Target, NADH dehydrogenase [ubiquinone] 1 alpha subcomplex subunit 5 from Eutheria: MAGVLKKTTGLVGLAVCSTPHERLSILYTKILDVLAEIPKNAAYRKYTEQITNEKLAMVKAEPDVKKLEDQLQGGQLEEVILQAEHELSLARKMRDWKPWEPLVEEPPADQWKWPI

Starting minibinder, 72 residues: SDLEELFDEMMAEALEEAEGSKNRKIFRELAAEFRHFFRRAARRAGGSEEDEEELMELLEEFMERLRDLLRS

Modelled complex:
């Protein structure tokens, strides 16, 4: 009984993944790589990095799909994969928007500093 | 801006949903940081319809993540 492959997830538009451990490991690793580009003192990085590391450890430690689903508490692994894909998208947007950077100020208080 | 007002409305709704959640402290820290960050990003995006649409997607994705946090 090498694990029963699902015929369907039972969810509209959500296909079965035959290699969920590999897919999740890749996604969580990508998320961590993107988070490394965000300042360490950002709460988003702090909590997301902690949660992602915990989930990656579970994926690496639990070979049984059903037990892993129970541990992650995100539904079927195909749902967890979708959630990880959304988190990767969010992390990339946070990195690209760089909302931790100061606003570009409206005109400088002193224009004469530029050499003429 | 309209984006800043939308953020405040969505955050107020999420905080009401957060009442009693065990992750309320983490939610508040993330929300406070993101409110600050989002305000800066919205001002940078001002006048660019494409950038405002991207920032709107970011807001929606972030709020979904916060709501997921509150459910755990």
């Amino acid at each position: 009984m090498a694990g029963v492959l699902k015929k369907t997830t039972g969810l509209v538009g959500l296909a079965v993944c035959s290699t969920p451990h590999e897919r999740l490991s890749i996604l969580y690793t990508k998320i961590l790589d993107v988070l490394a580009e965000i300042p360490k003192n950002a709460a988003y990085r702090k909590y997301t990095e902690q949660i992602t590391n915990e989930k990656l450890a579970m994926v690496k430690a639990e070979p049984d799909v059903k037990k892993l689903e129970d541990q992650l508490q995100g539904g079927q692994l195909e749902e967890v994969i979708l959630q990880a894909e959304h988190e990767l998208s969010l992390a990339r947007k946070m990195r690209d928007w760089k909302p931790w950077e100061p606003l570009v100020e409206e005109p400088p208080a002193d224009q004469w500093k530029w050499p003429i | 801006s309209d984006l800043e007002e939308l953020f405040d409305e969505m955050m107020a709704e999420a905080l009401e949903e957060a009442e009693g959640s065990k992750n309320r402290k983490i939610f508040r820290e993330l929300a406070a940081e993101f409110r600050h960050f989002f305000r800066r990003a919205a001002r940078r995006a001002g006048g660019s319809e494409e950038d405002e649409e991207e920032l709107m997607e970011l807001l929606e994705e972030f709020m979904e993540r916060l709501r997921d946090l509150l459910r755990s």

The site on the target comprises a helical stretch around Ala43, Tyr44 and Tyr47, another from His86 to Trp97, and the loop from Lys98 to Leu103. The binder faces it with its second and third helices.

All structures are computed, and every statement about binding comes from a prediction of the interface, not a measurement. Each design makes replacements in the parent, the best binder so far, and is compared with it.

## Design 1: positions 29 and 33

Replacing Glu29 with Gly and Glu33 with Gln is expected to reduce affinity greatly. In the parent, Glu29 hydrogen-bonds to target Tyr47, and Glu33 to the backbone of target Ala43 and Tyr44. The variant cannot be placed reliably. Glycine may loosen the helix and glutamine may suit the backbone less well, but their effects are inseparable here.

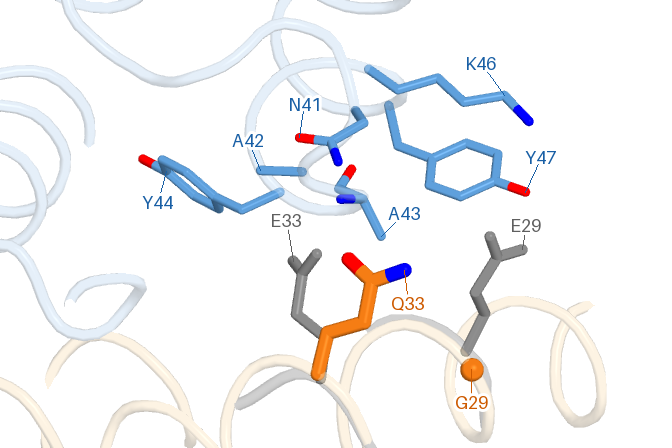
Glu29 to Gly and Glu33 to Gln overlaid on the parent's pose near target Ala43, Tyr44 and Tyr47, with old side chains gray, new ones orange and target residues blue. Here and below, any dashes link polar atoms that lie close in one sampled model; the description keeps to bonds found in a majority of the models.

## Design 2: positions 33 and 40

With Glu33 to Asp and Arg40 to Tyr, affinity is expected to fall. Again no dependable pose emerges. Aspartate keeps the charge but shortens the reach, while tyrosine may not reproduce Arg40's hydrogen bond to the backbone of target Trp100. Either could be responsible.

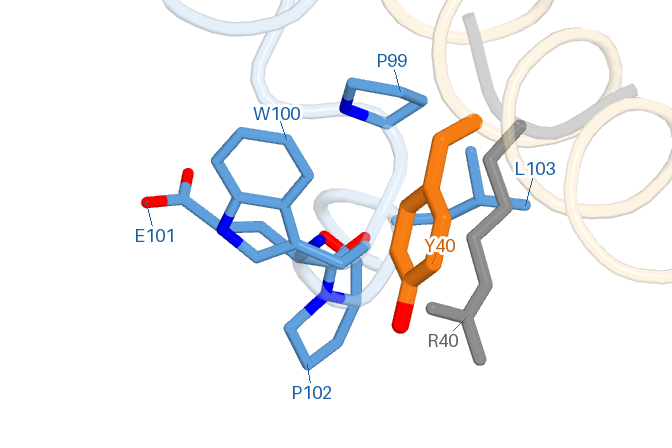
Arg40 to Tyr overlaid on the parent's pose, beside target Pro99 through Leu103.

## Design 3: position 44

Arg44 to Ser should leave predicted affinity about the same. The arginine hydrogen-bonds to the backbone of target Trp97 and Lys98, whereas serine finds no stable partner. The binder shifts and its Phe37 meets target Trp97, which may compensate. The parent is kept.

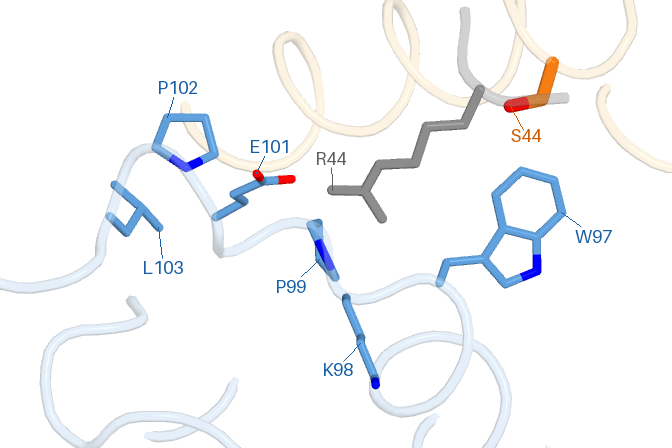
Arg44 to Ser near target Trp97, Lys98 and Pro99.

## Design 4: position 34

Little change in affinity is expected from Phe34 to Trp. Both rings rest against target Met94. The pose adjusts, trading some contacts along the target's loop, so the larger ring seems tolerated without adding anything. Phe34 stays.

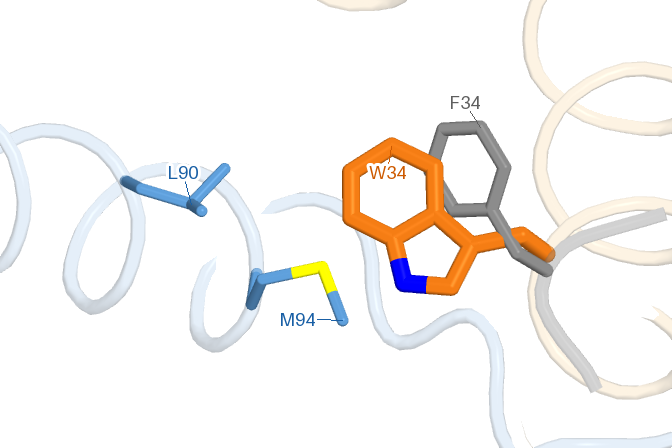
Phe34 to Trp near target Leu90 and Met94, with the old binder overlaid on the new pose.

## Design 5: positions 33 and 62

Glu33 to Met together with Phe62 to Glu is expected to reduce affinity. The variant's placement is uncertain. Methionine cannot match Glu33's hydrogen bonds, and glutamate puts a charge where Phe62 meets the nonpolar target Leu90. Both are plausible costs.

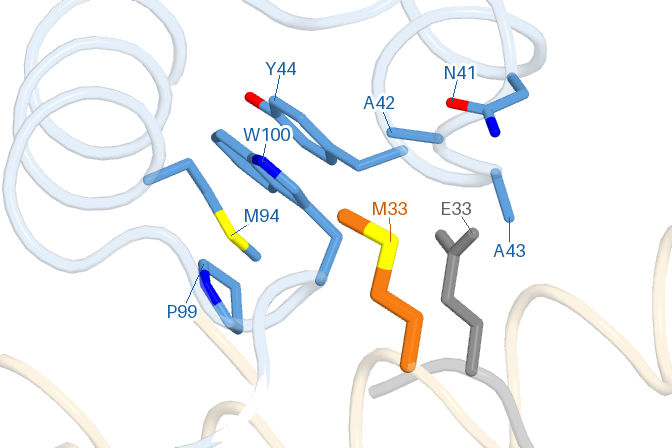
Glu33 to Met near target Ala42, Ala43 and Tyr44.

## Design 6: position 61

Glu61 to Leu is expected to enhance affinity. The glutamate forms a salt bridge with target Lys93; leucine instead nestles against target His86, Ser89 and Leu90. Covering this helical surface appears to be worth more than the ion pair, perhaps because binder Glu57 also pairs with Lys93. This design becomes the parent.

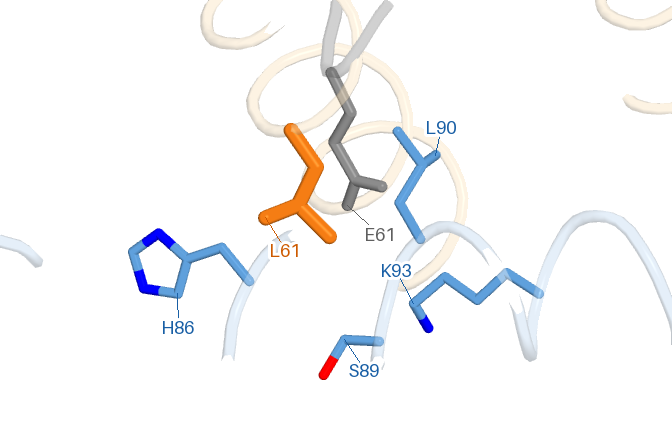
Glu61 to Leu among target His86, Ser89, Leu90 and Lys93.

## Design 7: positions 33 and 65

Combining Glu33 to Phe with Arg65 to His lowers the expected affinity. In a shifted pose, Phe33 touches target Ala42, Tyr44, Met94 and Pro99 but lacks the glutamate's backbone hydrogen bonds. His65 exchanges a salt bridge with target Glu87 for hydrogen bonds to Glu87 and Thr48, and touches Leu90. This pair alone cannot show which exchange is costly.

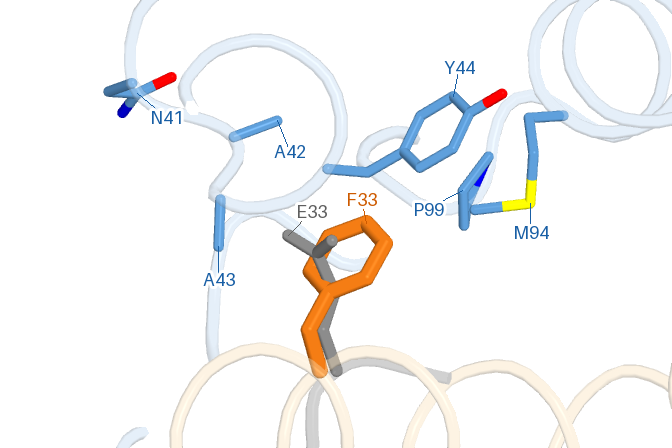
Glu33 to Phe near target Ala42, Tyr44, Met94 and Pro99.

## Design 8: positions 30 and 65

Leu30 to Thr with Arg65 to His is expected to enhance affinity. Thr30 only grazes target Ala43, Tyr44 and Tyr47, which the leucine lay against. His65 fits against target Tyr44, Thr48 and Leu90 and hydrogen-bonds to Glu87, bridging both helical stretches.

Histidine is a plausible source of the gain, though it is not isolated. Its presence here also casts suspicion on Phe33 in design 7. Both replacements pass into the new parent.

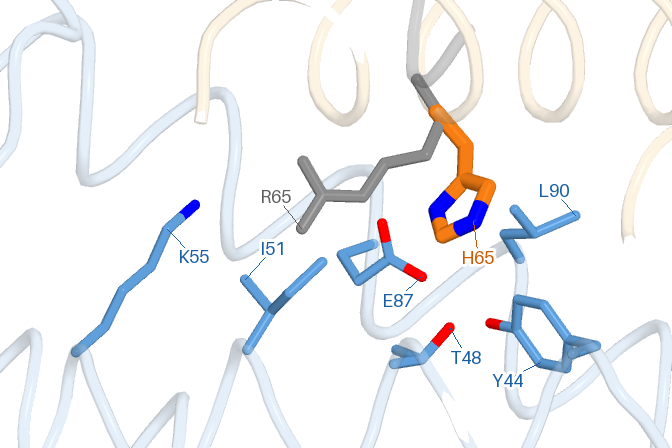
Arg65 to His among target Tyr44, Thr48, Glu87 and Leu90.

## Design 9: position 32

Affinity is expected to hold steady with Ala32 to Asp. Alanine merely brushes target Trp114, and aspartate makes no lasting contact, consistent with a position at the margin of the interface. The replacement is not kept.

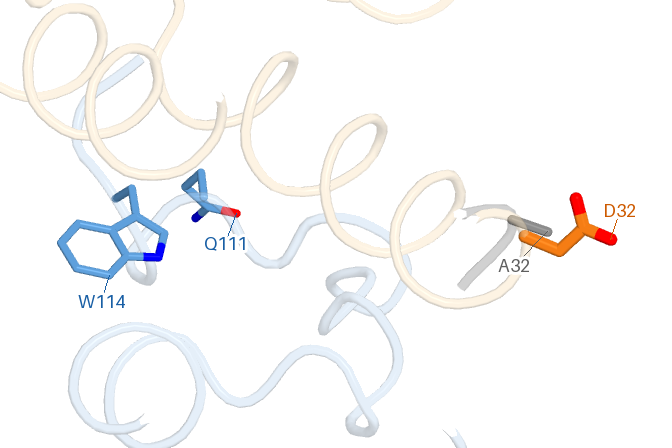
Ala32 to Asp near target Gln111 and Trp114.

## Design 10: position 65

Changing His65 to Met is expected to reduce affinity. Methionine still reaches target Tyr44 and Leu90 and adds Tyr47, but gives up Thr48 and the hydrogen bond to Glu87. Binder Glu29 also leaves Tyr47. Nonpolar contact alone seems a poor substitute for a ring that can also hydrogen-bond.

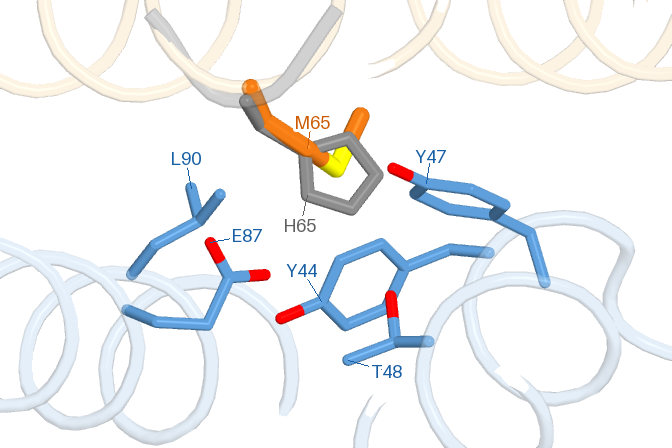
His65 to Met near target Tyr44, Tyr47, Thr48, Glu87 and Leu90.

## Design 11: position 61

A large drop in affinity is expected from Leu61 to Ala. In the parent, leucine spans target His86, Ser89, Leu90 and Lys93, while alanine reaches only His86. The pose shifts, and a new salt bridge from binder Asp68 to target Lys55 does not make up the difference. The position appears to need bulk.

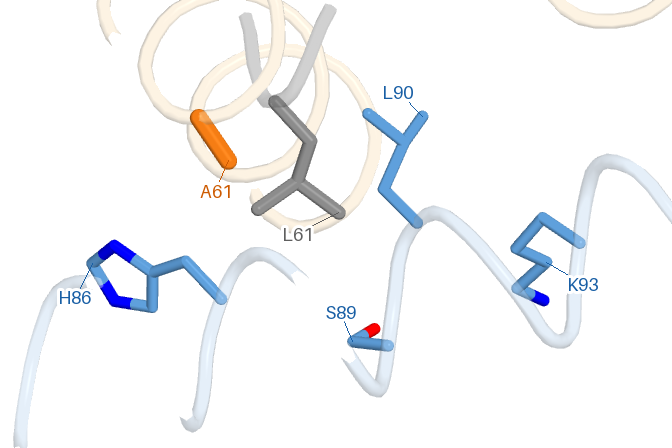
Leu61 to Ala beside target His86, Ser89, Leu90 and Lys93.

## Design 12: positions 29 and 61

Together, Glu29 to Lys and Leu61 to Met are expected to reduce affinity sharply. Lys29 loses the hydrogen bond to target Tyr47 and hardly meets the surface. Met61 retains target Ser89 and Lys93 but lets go of His86 and Leu90. Binder Arg40 also loses a salt bridge to target Glu106.

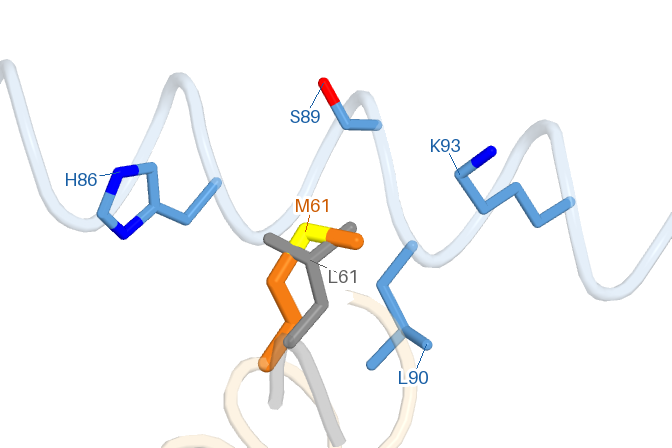
Leu61 to Met beside target His86, Ser89, Leu90 and Lys93.

## Design 13: position 58

Leu58 to Lys lowers predicted affinity. Leucine lies against target Lys93, whereas the new lysine contacts target Trp97. The pose moves and binder Glu54 loses its salt bridge to Lys93. A positive charge so near the target's own lysine may be unwelcome.

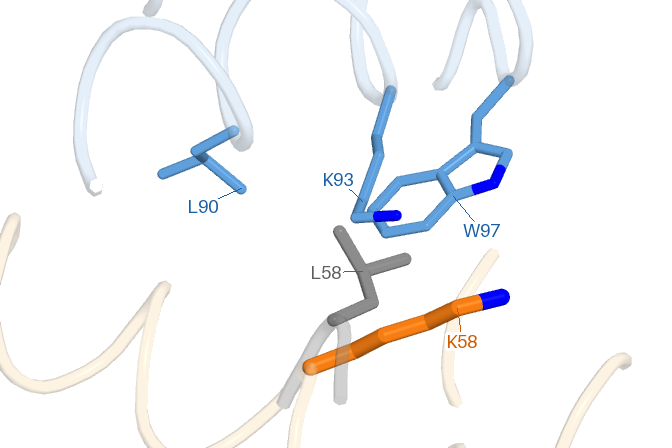
Leu58 to Lys near target Leu90, Lys93 and Trp97.

## Design 14: position 29

On its own, Glu29 to Lys is expected to make little difference to affinity. As in design 12, the hydrogen bond to target Tyr47 and binder Arg40's salt bridge to target Glu106 disappear. Both therefore look dispensable, which points to Met61 as the main liability in that design. The parent is unchanged.

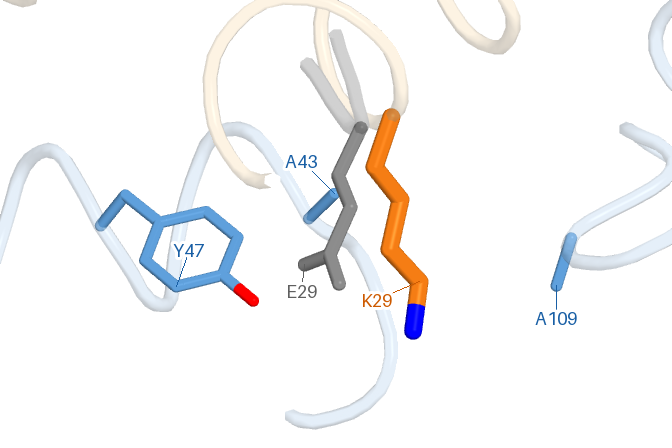
Glu29 to Lys near target Ala43 and Tyr47.

## Design 15: position 65

With His65 to Val, the expected affinity falls steeply. Valine touches target Glu87 and Leu90, but loses Tyr44, Thr48 and the hydrogen bond. Binder Phe62 parts from Leu90, and binder Asp68 comes close to the like-charged Glu87. Valine seems to lack reach as well as polarity, which would explain its faring worse than methionine.

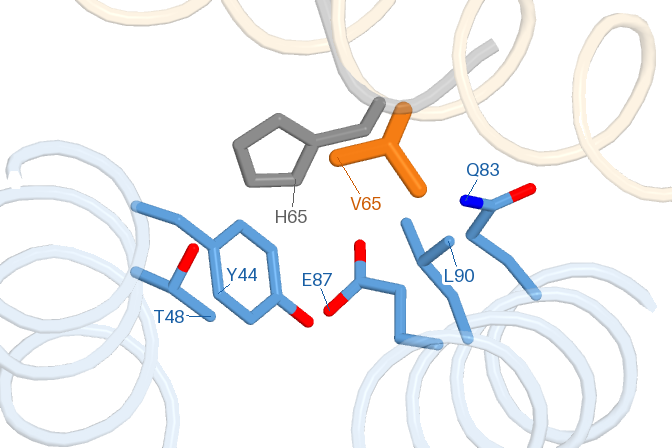
His65 to Val near target Tyr44, Thr48, Glu87 and Leu90.

## Design 16: position 71

Arg71 to Gln is expected to enhance affinity. The arginine only skims target Gln83, and glutamine has no persistent contact, so the contacts do not explain the gain. This design becomes the parent.

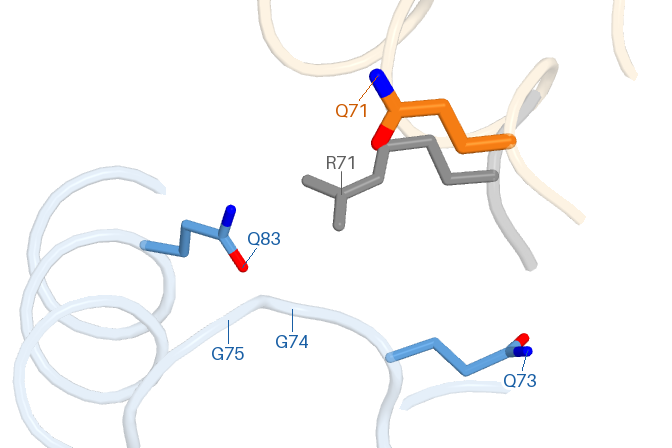
Arg71 to Gln near target Gln73, Gly74, Gly75 and Gln83.

## Design 17: position 57

Reduced affinity is expected for Glu57 to Gln. The salt bridge to target Lys93 becomes a neutral hydrogen bond, while binder Phe34 loses target Tyr44 and binder Phe62 loses target Met94. Since the two side chains are similar in size, the charge probably matters. Glu57 is retained.

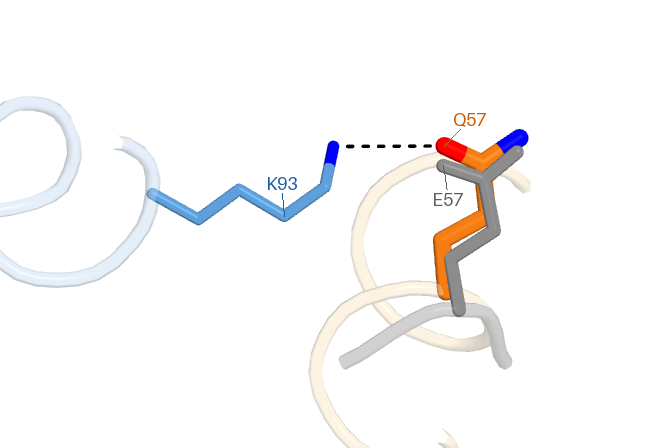
Glu57 to Gln beside target Lys93.

## The resulting binder

Design 16 is the best overall, carrying Leu30 to Thr, Glu61 to Leu, Arg65 to His and Arg71 to Gln. Its interface is modelled with confidence, and its predicted affinity is far above that of the starting binder.

Final sequence: SDLEELFDEMMAEALEEAEGSKNRKIFRETAAEFRHFFRRAARRAGGSEEDEEELMELLELFMEHLRDLLQS

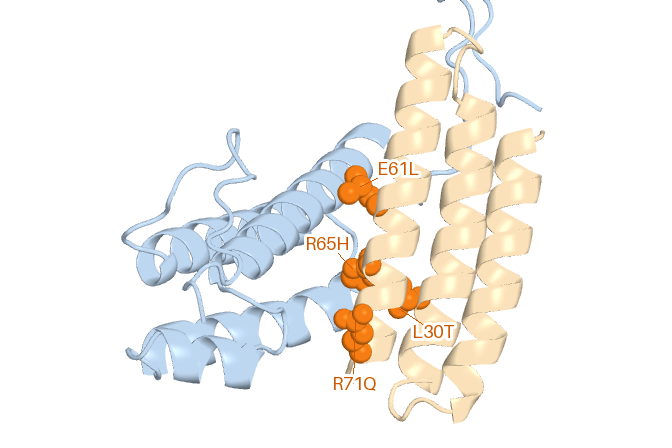
The final complex, with the target pale blue, the binder pale orange and side chains that differ from the start as orange spheres.

## What the target wants

The clearest preferences lie on the binder's third helix. The predictions favor leucine at 61, covering target His86, Ser89, Leu90 and Lys93, over glutamate, alanine and probably methionine. At 65 they favor histidine, which touches target Tyr44, Thr48 and Leu90 while hydrogen-bonding to Glu87; methionine and valine are best avoided. Beside target Lys93, they favor a negative charge at 57 and leucine over lysine at 58.

On the second helix, keeping Glu33 against the backbone of target Ala43 and Tyr44 is prudent: every design replacing it has lower predicted affinity, although each also carries another replacement. The final model also places binder Phe34, Phe37 and Phe62 around target Met94, and Arg40 along the loop backbone, but their individual importance is not established.

Binder positions 29, 32, 34 and 44 each tolerate the one replacement tested there alone. Thr30 is favored only in company with His65, and Gln71 is favored for reasons the contacts leave open.